The target is a hemerythrin from Gammaproteobacteria, possibly one domain of the full protein: MSEDFLELPVAFMNADHAEFVQALAELEQLLESGDTAAVGPAFERLLEHTREHFGREEAAMEQIQFPPYRAHKGEHERVLGVMEQILAQWQAAPDSERMQGYIEDMRGWFHQHLDTMDRVTSVWLARNGIE

The starting design is an 88-residue minibinder: DENKEKKFEKNAEMMVKMLMDIDDEEDIEEVLAIFFERFGIHFDLFYRVLTRYVKKKIKKSKDKEEKKKLKTIKKKIKKVFKKFKKKQ

Modelled complex:
């Protein structure tokens, strides 16, 4: 699957985004290979990474008093809630076709978020000396 | 084309969420400038899609303060688009 890893002016964001993209690719590989026992643990790792990544961004946004902080954090909260529901659904009743659909949705969301909220945030962070 | 337009419509939703959260009109303009720079040669399409999206939200809104803010955003979209177009 094609990866739209767009470089932003803030290094920690690029590093976190690369890990997110790699984790999605690992999930896809597990599904394609039929290794469903590993999918839940891999999704848990993706979820934990995402919490940590969003936390780093939010701390940076707070530090510089980023004007649309609440909007950006709100989108983070929405996405984490969705990911938590996906994990719970998988644990209750594994469904590989449905999980593949969620992976595609998360990839689409990632590109949209990167082009909008993350781009504005990274430009603002860089202007305020955050690397 | 239709895929690019749908992609821009989803981007417009997220962008308006950010813009509605900004109090300073100059910051609104700066955020819009960042968005227009991002979309490059497609900025005309993005302008049309973003404007259409904001107009739709104005018509559906039942909150006077929300409407006022959206109208301000609409004016800024046009202002920033004109500046960006001259720069091209």
């Amino acid at each position: 699957m094609s990866e739209d890893f767009l470089e932003l002016p803030v290094a920690f964001m690029n590093a976190d985004h690369a890990e997110f993209v790699q984790a999605l690719a690992e999930l896809e590989q597990l599904l394609e290979s039929g290794d469903t026992a590993a999918v839940g643990p891999a999704f848990e790792r993706l979820l934990e990474h995402t919490r940590e990544h969003f936390g780093r961004e939010e701390a940076a946004m707070e530090q510089i008093q980023f004007p649309p902080y609440r909007a950006h954090k709100g989108e983070h909260e929405r996405v984490l809630g969705v990911m938590e529901q996906i994990l719970a659904q998988w644990q209750a009743a594994p469904d590989s076709e449905r999980m593949q659909g969620y992976i595609e949705d998360m990839r689409g969301w990632f590109h949209q978020h990167l082009d909008t909220m993350d781009r504005v945030t990274s430009v603002w962070l860089a202007r305020n000396g955050i690397e | 084309d239709e895929n690019k337009e749908k992609k821009f419509e989803k981007n417009a939703e997220m962008m308006v969420k950010m813009l509605m959260d900004i109090d300073d009109e100059e910051d609104i303009e700066e955020v819009l400038a960042i968005f227009f720079e991002r979309f490059g040669i497609h900025f005309d399409l993005f302008y049309r899609v973003l404007t259409r999206y904001v107009k739709k939200k104005i018509k559906k809104s039942k909150d006077k303060e929300e409407k006022k803010k959206l109208k301000t955003i609409k004016k800024k979209i046009k202002k920033v688009f004109k500046k960006f177009k001259k720069k091209q």

None of these binders has been made or tested, so all structures and binding effects are predictions.

The site is mostly helical. Target Thr116, Met117, Val120, Val123 and Trp124, with loop residues Pro67 and Pro68, form a largely nonpolar surface. Around it lie the polar Gln112 and the charged Arg70, Glu75, Asp115, Arg119 and Arg127. The binder covers this surface with its first two helices and the loop between them. Each design mutates the incumbent, the best sequence so far, and its mutations are kept only if it ranks better.

## Design 1

Asn11Gln + Met14Leu + Glu30Tyr is predicted to bind more weakly than the starting design. On binder helix 1, Gln11 still touches target Thr116, but the shorter Leu14 no longer reaches Glu75. On helix 2, Tyr30 trades a salt bridge to target Arg127 for packing. Two more salt bridges and a backbone hydrogen bond disappear elsewhere, so the accumulated polar losses may outweigh the added packing.

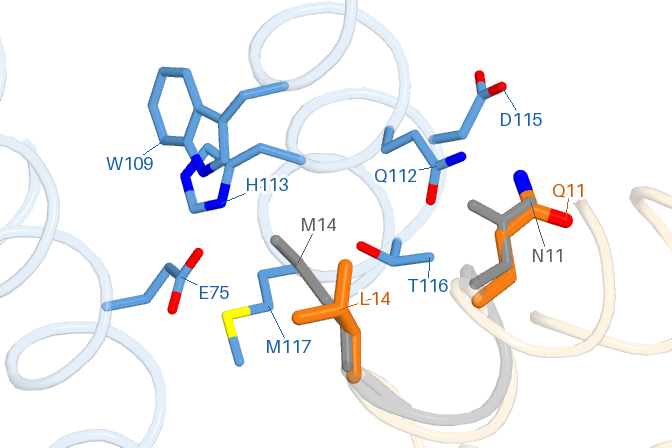
Met14Leu and Asn11Gln near target Glu75, Gln112 and Thr116, with old side chains in gray, new ones in orange and target residues in blue. Dashes in these pictures mark polar contacts in a single prediction; the discussion ignores those that don't recur across predictions.

## Design 2

Asn11His + Met14Tyr + Ile34Gly ranks worse. Binder His11 gains hydrogen bonds to target Gln112 and Asp115, and Tyr14 gains one to Glu75. Glycine, however, removes the helix 2 side chain that lies against target Val120, Val123 and Trp124. It also tends to destabilize helices, so it plausibly costs more than the new bonds return.

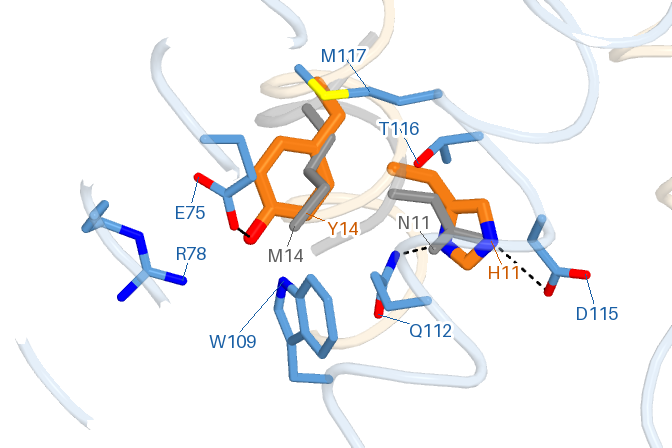
Met14Tyr and Asn11His beside target Glu75, Gln112, Asp115 and Thr116.

## Design 3

Met14Ser + Met18Tyr + Phe35Arg comes out behind in the prediction. Binder Tyr18, on helix 1, adds hydrogen bonds to target His72, Thr121 and the Met117 backbone, while the small Ser14 contacts only Thr116. On helix 2, Arg35 bonds to the target Asp115 backbone but gives up packing against Thr116 and Val120, and brings its positive charge near Arg119. Lost packing and repulsion may both contribute.

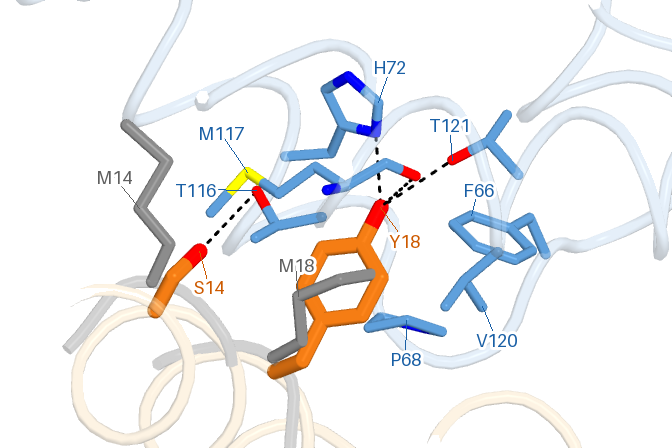
Met18Tyr and Met14Ser among target Pro68, His72, Thr116, Met117 and Thr121.

## Design 4

Lys10Glu + Glu30Gln ranks about level with the incumbent, which stays. Binder position 10 loses its backbone hydrogen bond to target Gln112. The neutral Gln30 still rests on target Trp124 but cannot form the salt bridge to Arg127. Both polar links appear dispensable here, perhaps because water competes well for such partners.

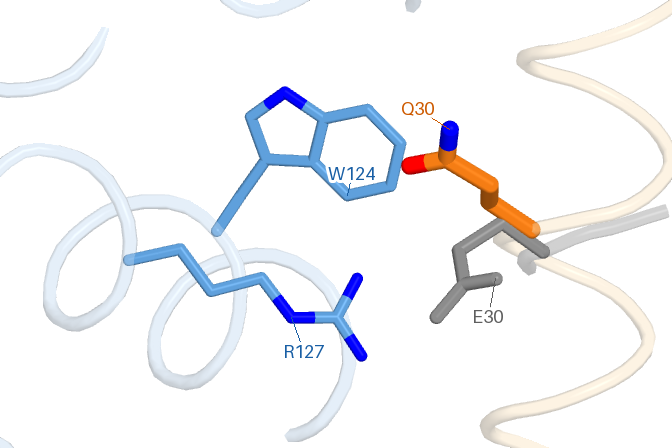
Glu30Gln next to target Trp124 and Arg127.

## Design 5

Together, Asp21Glu + Asp27Ser are expected to hurt binding. Binder Asp21, at the end of helix 1, pairs with target Arg70 and hydrogen-bonds to the backbone of Arg70 and Ala71. Glutamate, one carbon longer, keeps the salt bridge but here loses the backbone bonds. Binder Ser27 also loses contact with target Trp124, and the bridge from binder Glu30 to Arg127 breaks, so the cost cannot be assigned to one mutation.

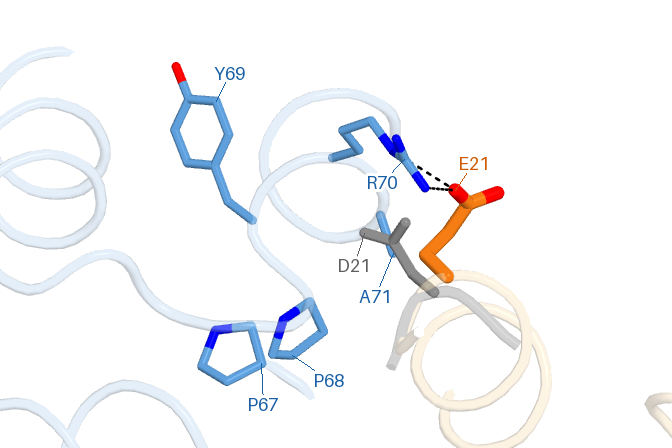
Asp21Glu beside target Pro68, Arg70 and Ala71.

## Design 6

Met14Asp + Glu65Lys leaves the prediction about unchanged. Binder Asp14 hydrogen-bonds to target Gln112 and Thr116, which may offset the loss of Met117 packing and the like charge of nearby Glu75. Binder position 65, on helix 4, has no lasting contact with the target in either form.

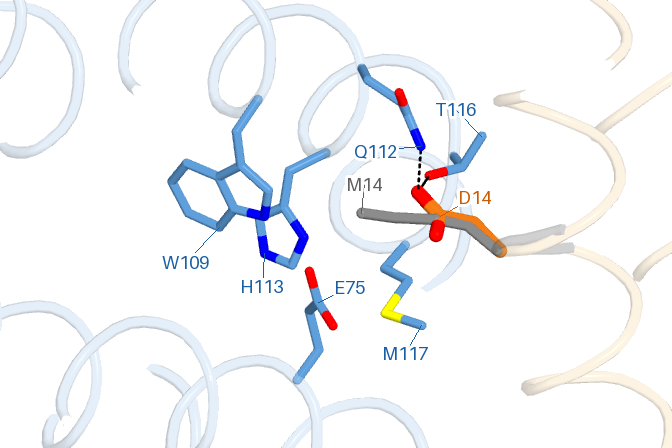
Met14Asp among target Glu75, Gln112, Thr116 and Met117.

## Design 7

With Met18Leu + Val31Ile + Phe35Leu, the design ranks about the same. Binder Leu18 loses target Phe66 and Leu35 loses Thr116, while the larger Ile31 gains Pro68. All three still touch target Val120, suggesting that this central patch accepts some reshaping of its nonpolar partners.

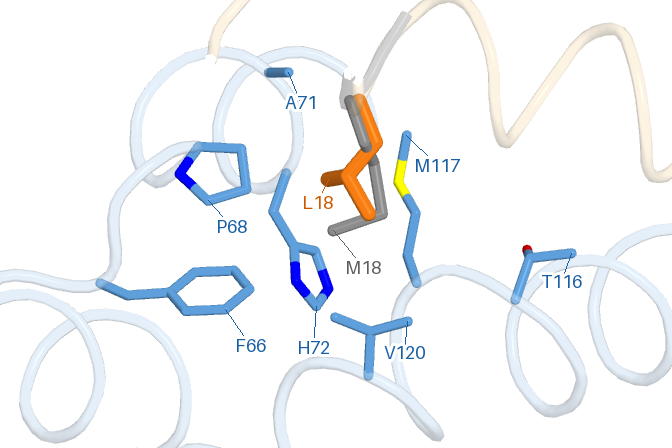
Met18Leu near target Phe66, Pro68, Met117 and Val120.

## Design 8

Asn11Tyr + Met14Ala comes out neither ahead nor behind. Binder Tyr11 spreads across target Gln112, Asp115 and Thr116 and hydrogen-bonds to Asp115, whereas Ala14 reaches only Thr116. A gain at one position may balance a loss at the other, or both effects may be small.

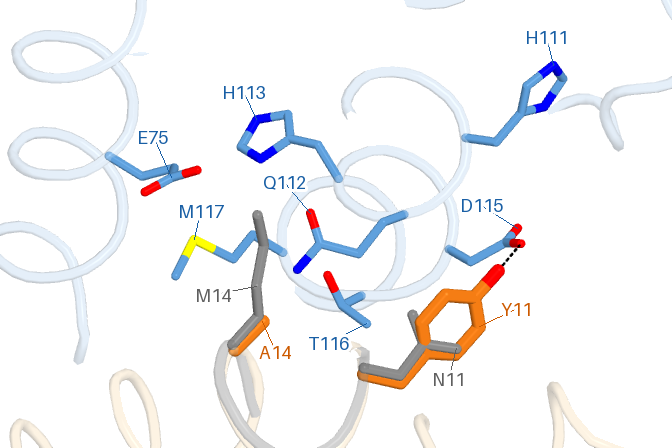
Met14Ala and Asn11Tyr facing target Gln112, Asp115 and Thr116.

## Design 9

Met14Pro + Met15Ile is predicted to bind more tightly and becomes the incumbent. Binder Pro14 keeps the packing against target Gln112, Thr116 and Met117 but not Glu75, and Ile15 touches Thr116 as methionine does. Binder Lys17 loses its salt bridge to target Glu75, and Ile34 slips off Val120. These contacts do not explain the gain, which is unusual given that proline tends to disturb helices.

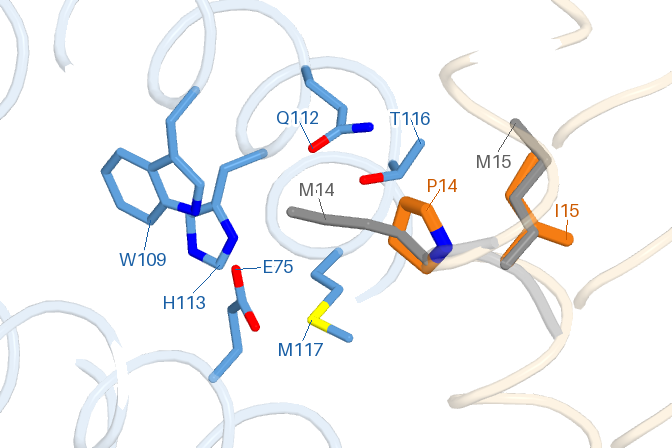
Met14Pro and Met15Ile near target Glu75, Gln112, Thr116 and Met117.

## Design 10

Pro14Tyr + Asp21Trp ranks worse than the new incumbent. Binder Tyr14 gains a hydrogen bond to target Glu75. Trp21 still lies against target Pro68, Arg70 and Ala71, but lacks the carboxylate that makes the salt bridge and backbone hydrogen bonds. Bulk seems a poor substitute for that chemistry, although removing the proline may also matter.

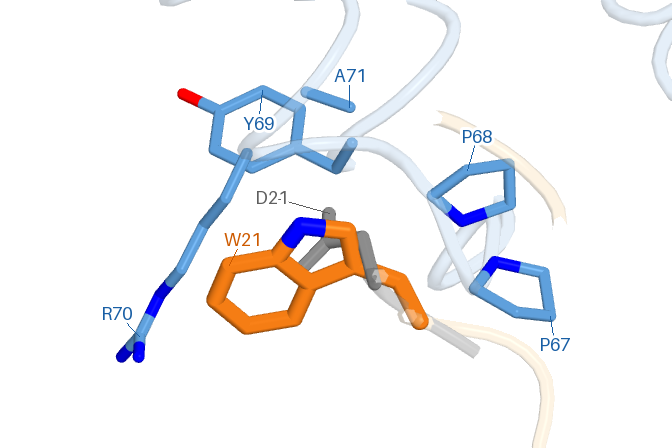
Asp21Trp against target Pro68, Arg70 and Ala71.

## Design 11

For Lys10Leu + Ile22Ala + Asp23Lys, the prediction is weaker binding. Binder Leu10 retains the backbone hydrogen bond to target Gln112. In the binder loop, Ala22 is too short to maintain contact with target Pro67 and Pro68, and Lys23 only grazes Pro67. The lost packing is the most visible change, but the two changes in charge could equally be responsible.

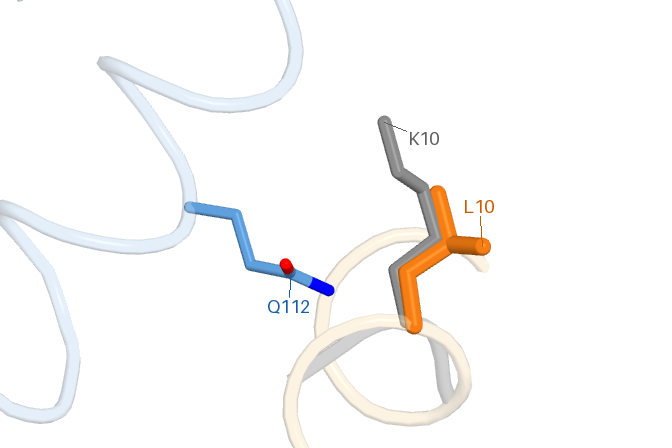
Lys10Leu beside target Gln112.

## Design 12

Ile22Ala + Phe35Gln + Arg38Ala roughly ties with the incumbent. Binder Ala22 again leaves the target prolines, so that loss need not lower the rank. Gln35 keeps target Val120 and bonds to the Asp115 backbone. Ala38, on helix 2, removes both a salt bridge to target Asp115 and a repulsion from Arg119, effects that may cancel.

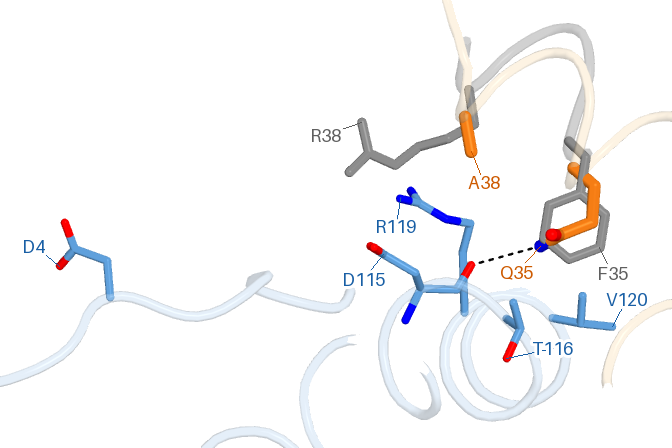
Phe35Gln and Arg38Ala near target Asp115, Arg119 and Val120.

## Design 13

Asn11Leu + Phe35Leu + Arg38Tyr comes out ahead in the prediction, and all three mutations join Pro14 and Ile15 in the incumbent. Binder Leu11 extends its packing from target Thr116 to Gln112 and Asp115, while Leu35 keeps only Val120. Tyr38 hydrogen-bonds to target Asp115 and lies against Arg119 without repelling it, a plausible advantage beside opposite charges. Binder Lys7 also gains target Met1, and Ile34 regains Val120. No mutation can be credited alone.

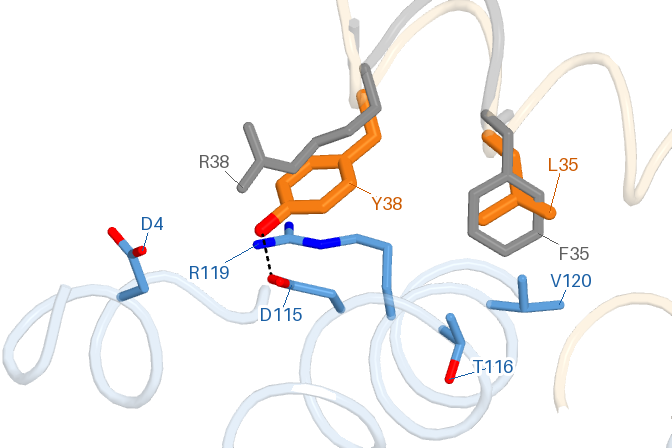
Arg38Tyr and Phe35Leu near target Asp115, Thr116, Arg119 and Val120.

## Design 14

Asp21Lys + Tyr38Gln is expected to hurt. Binder Lys21 turns the attraction to target Arg70 into repulsion and forfeits the backbone hydrogen bonds. Gln38 bonds to target Arg119 but lets go of Asp115. The salt bridge from binder Lys17 to target Glu75 returns, apparently without making up for these losses.

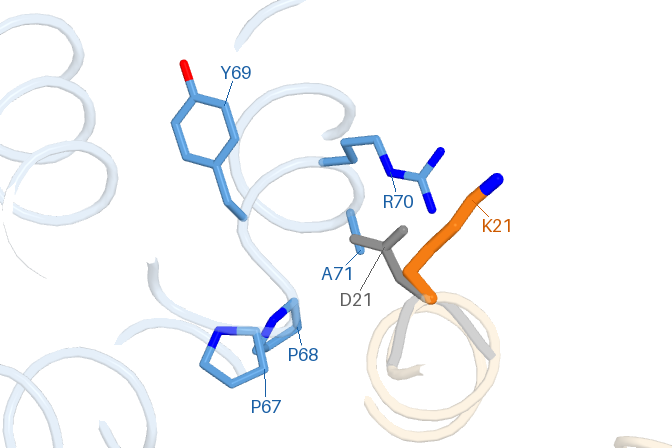
Asp21Lys facing target Pro68, Arg70 and Ala71.

## Design 15

Met18Tyr + Asp21Glu + Val31Leu is predicted to bind far more weakly. Binder Tyr18 again hydrogen-bonds to target His72, Thr121 and the Met117 backbone, and this time Glu21 preserves all of aspartate's contacts. Binder Leu31 loses target Trp124 and Lys7 loses Met1, which hardly explains so large a drop. One possibility is that a rigid tyrosine fits poorly where flexible methionine sits, despite its added contacts.

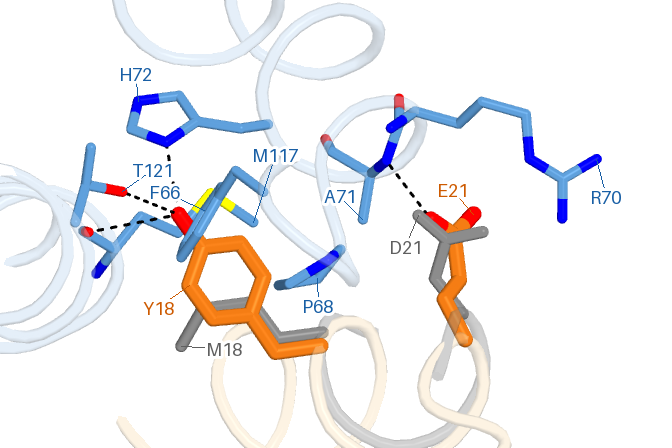
Met18Tyr and Asp21Glu among target Pro68, Arg70, His72, Met117 and Thr121.

## Design 16

Lys7Phe + Asp27Ala makes little difference to the ranking. Binder Phe7 touches target Met1 just as lysine does. Ala27, early in helix 2, keeps target Pro67 and loses Trp124. That contact appears expendable, perhaps because binder Glu30, Val31 and Ile34 still cover the ring.

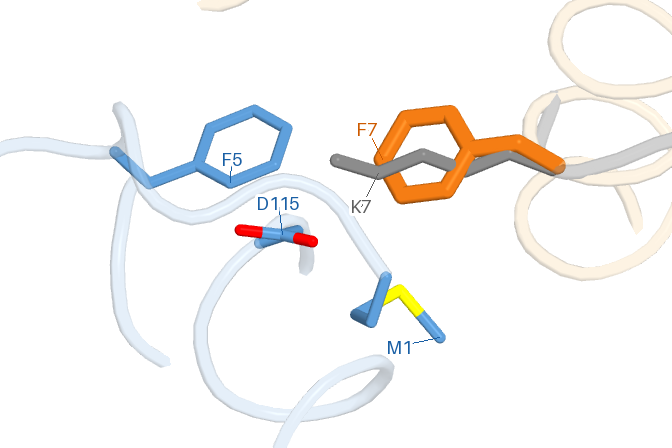
Lys7Phe near target Met1, Phe5 and Asp115.

## Design 17

Pro14Ala + Val31Ile + Tyr38Lys falls behind in the prediction. Binder Ala14 loses target Met117, while Ile31 adds Pro68. Lys38 forms a salt bridge with target Asp115 but puts a positive charge back beside Arg119. Since Ala14 and Ile31 each appear in an earlier tie, suspicion falls on replacing the tyrosine, though those ties do not test the removal of Pro14.

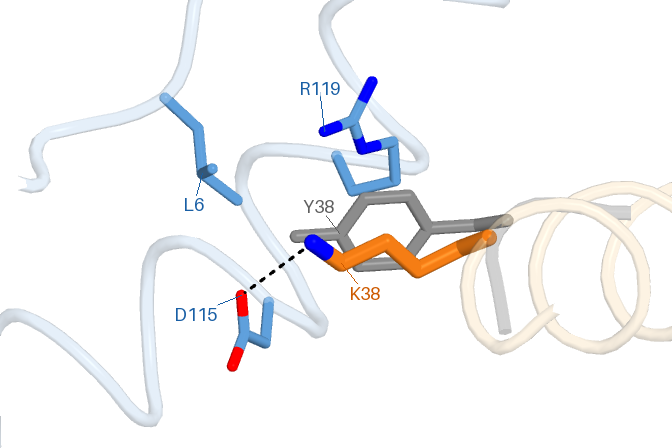
Tyr38Lys beside target Leu6, Asp115 and Arg119.

## Design 18

Lys10Ser + Pro14Glu + Asp27Glu ranks far worse. Binder Ser10 scarcely reaches target Gln112, and Glu27 loses Trp124. Glu14 hydrogen-bonds to target Thr116 but gives up proline's packing and approaches the negative Glu75. Repulsion alone is a doubtful explanation, because Asp14 is tolerated in Design 6. Losing the proline and thinning the packing at all three positions may add to it.

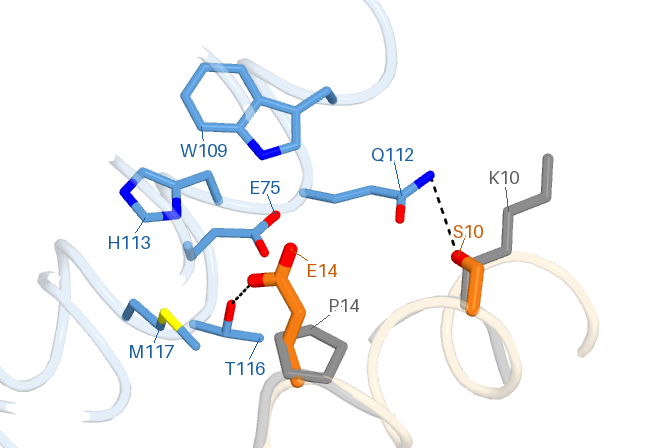
Pro14Glu and Lys10Ser near target Glu75, Gln112, Thr116 and Met117.

## The resulting binder

The best design overall is Design 13, which carries Asn11Leu + Met14Pro + Met15Ile + Phe35Leu + Arg38Tyr. It ranks better than the start, and its interface is predicted with confidence.

Its sequence is: DENKEKKFEKLAEPIVKMLMDIDDEEDIEEVLAILFEYFGIHFDLFYRVLTRYVKKKIKKSKDKEEKKKLKTIKKKIKKVFKKFKKKQ

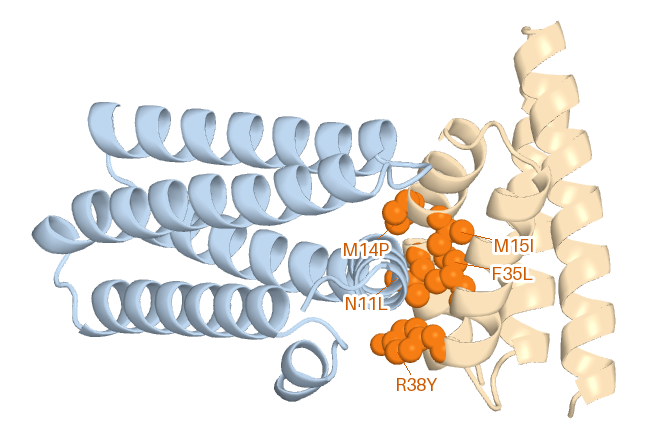
The whole final complex, with the target in pale blue, the binder in pale orange and the side chains that differ from the start as orange spheres.

The predictions favor a nonpolar center. On binder helix 1, Leu11, Pro14 and Ile15 gather around target Thr116, and Met18 spans Pro68, Met117 and Val120. On helix 2, Val31, Ile34 and Leu35 cover target Val120, with the first two also touching Trp124. Aliphatic side chains and methionine suit these positions, though shape still seems to matter.

At the edges, the predictions favor aspartate at binder position 21, matched to the charge and backbone of target Arg70. Every design that replaces it ranks worse. At position 38 they favor a neutral tyrosine that can bond to target Asp115 while lying against Arg119. The salt bridges from binder Lys17 and Glu30 look optional.

The predictions argue against designs with tyrosine at binder position 14 or 18, glutamate at 14, glycine at 34, or a new positive charge facing target Arg70 or Arg119. Because the mutations always come in groups, each of these preferences is an inference. Taken together, they favor preserving the central packing and Asp21 over collecting extra hydrogen bonds.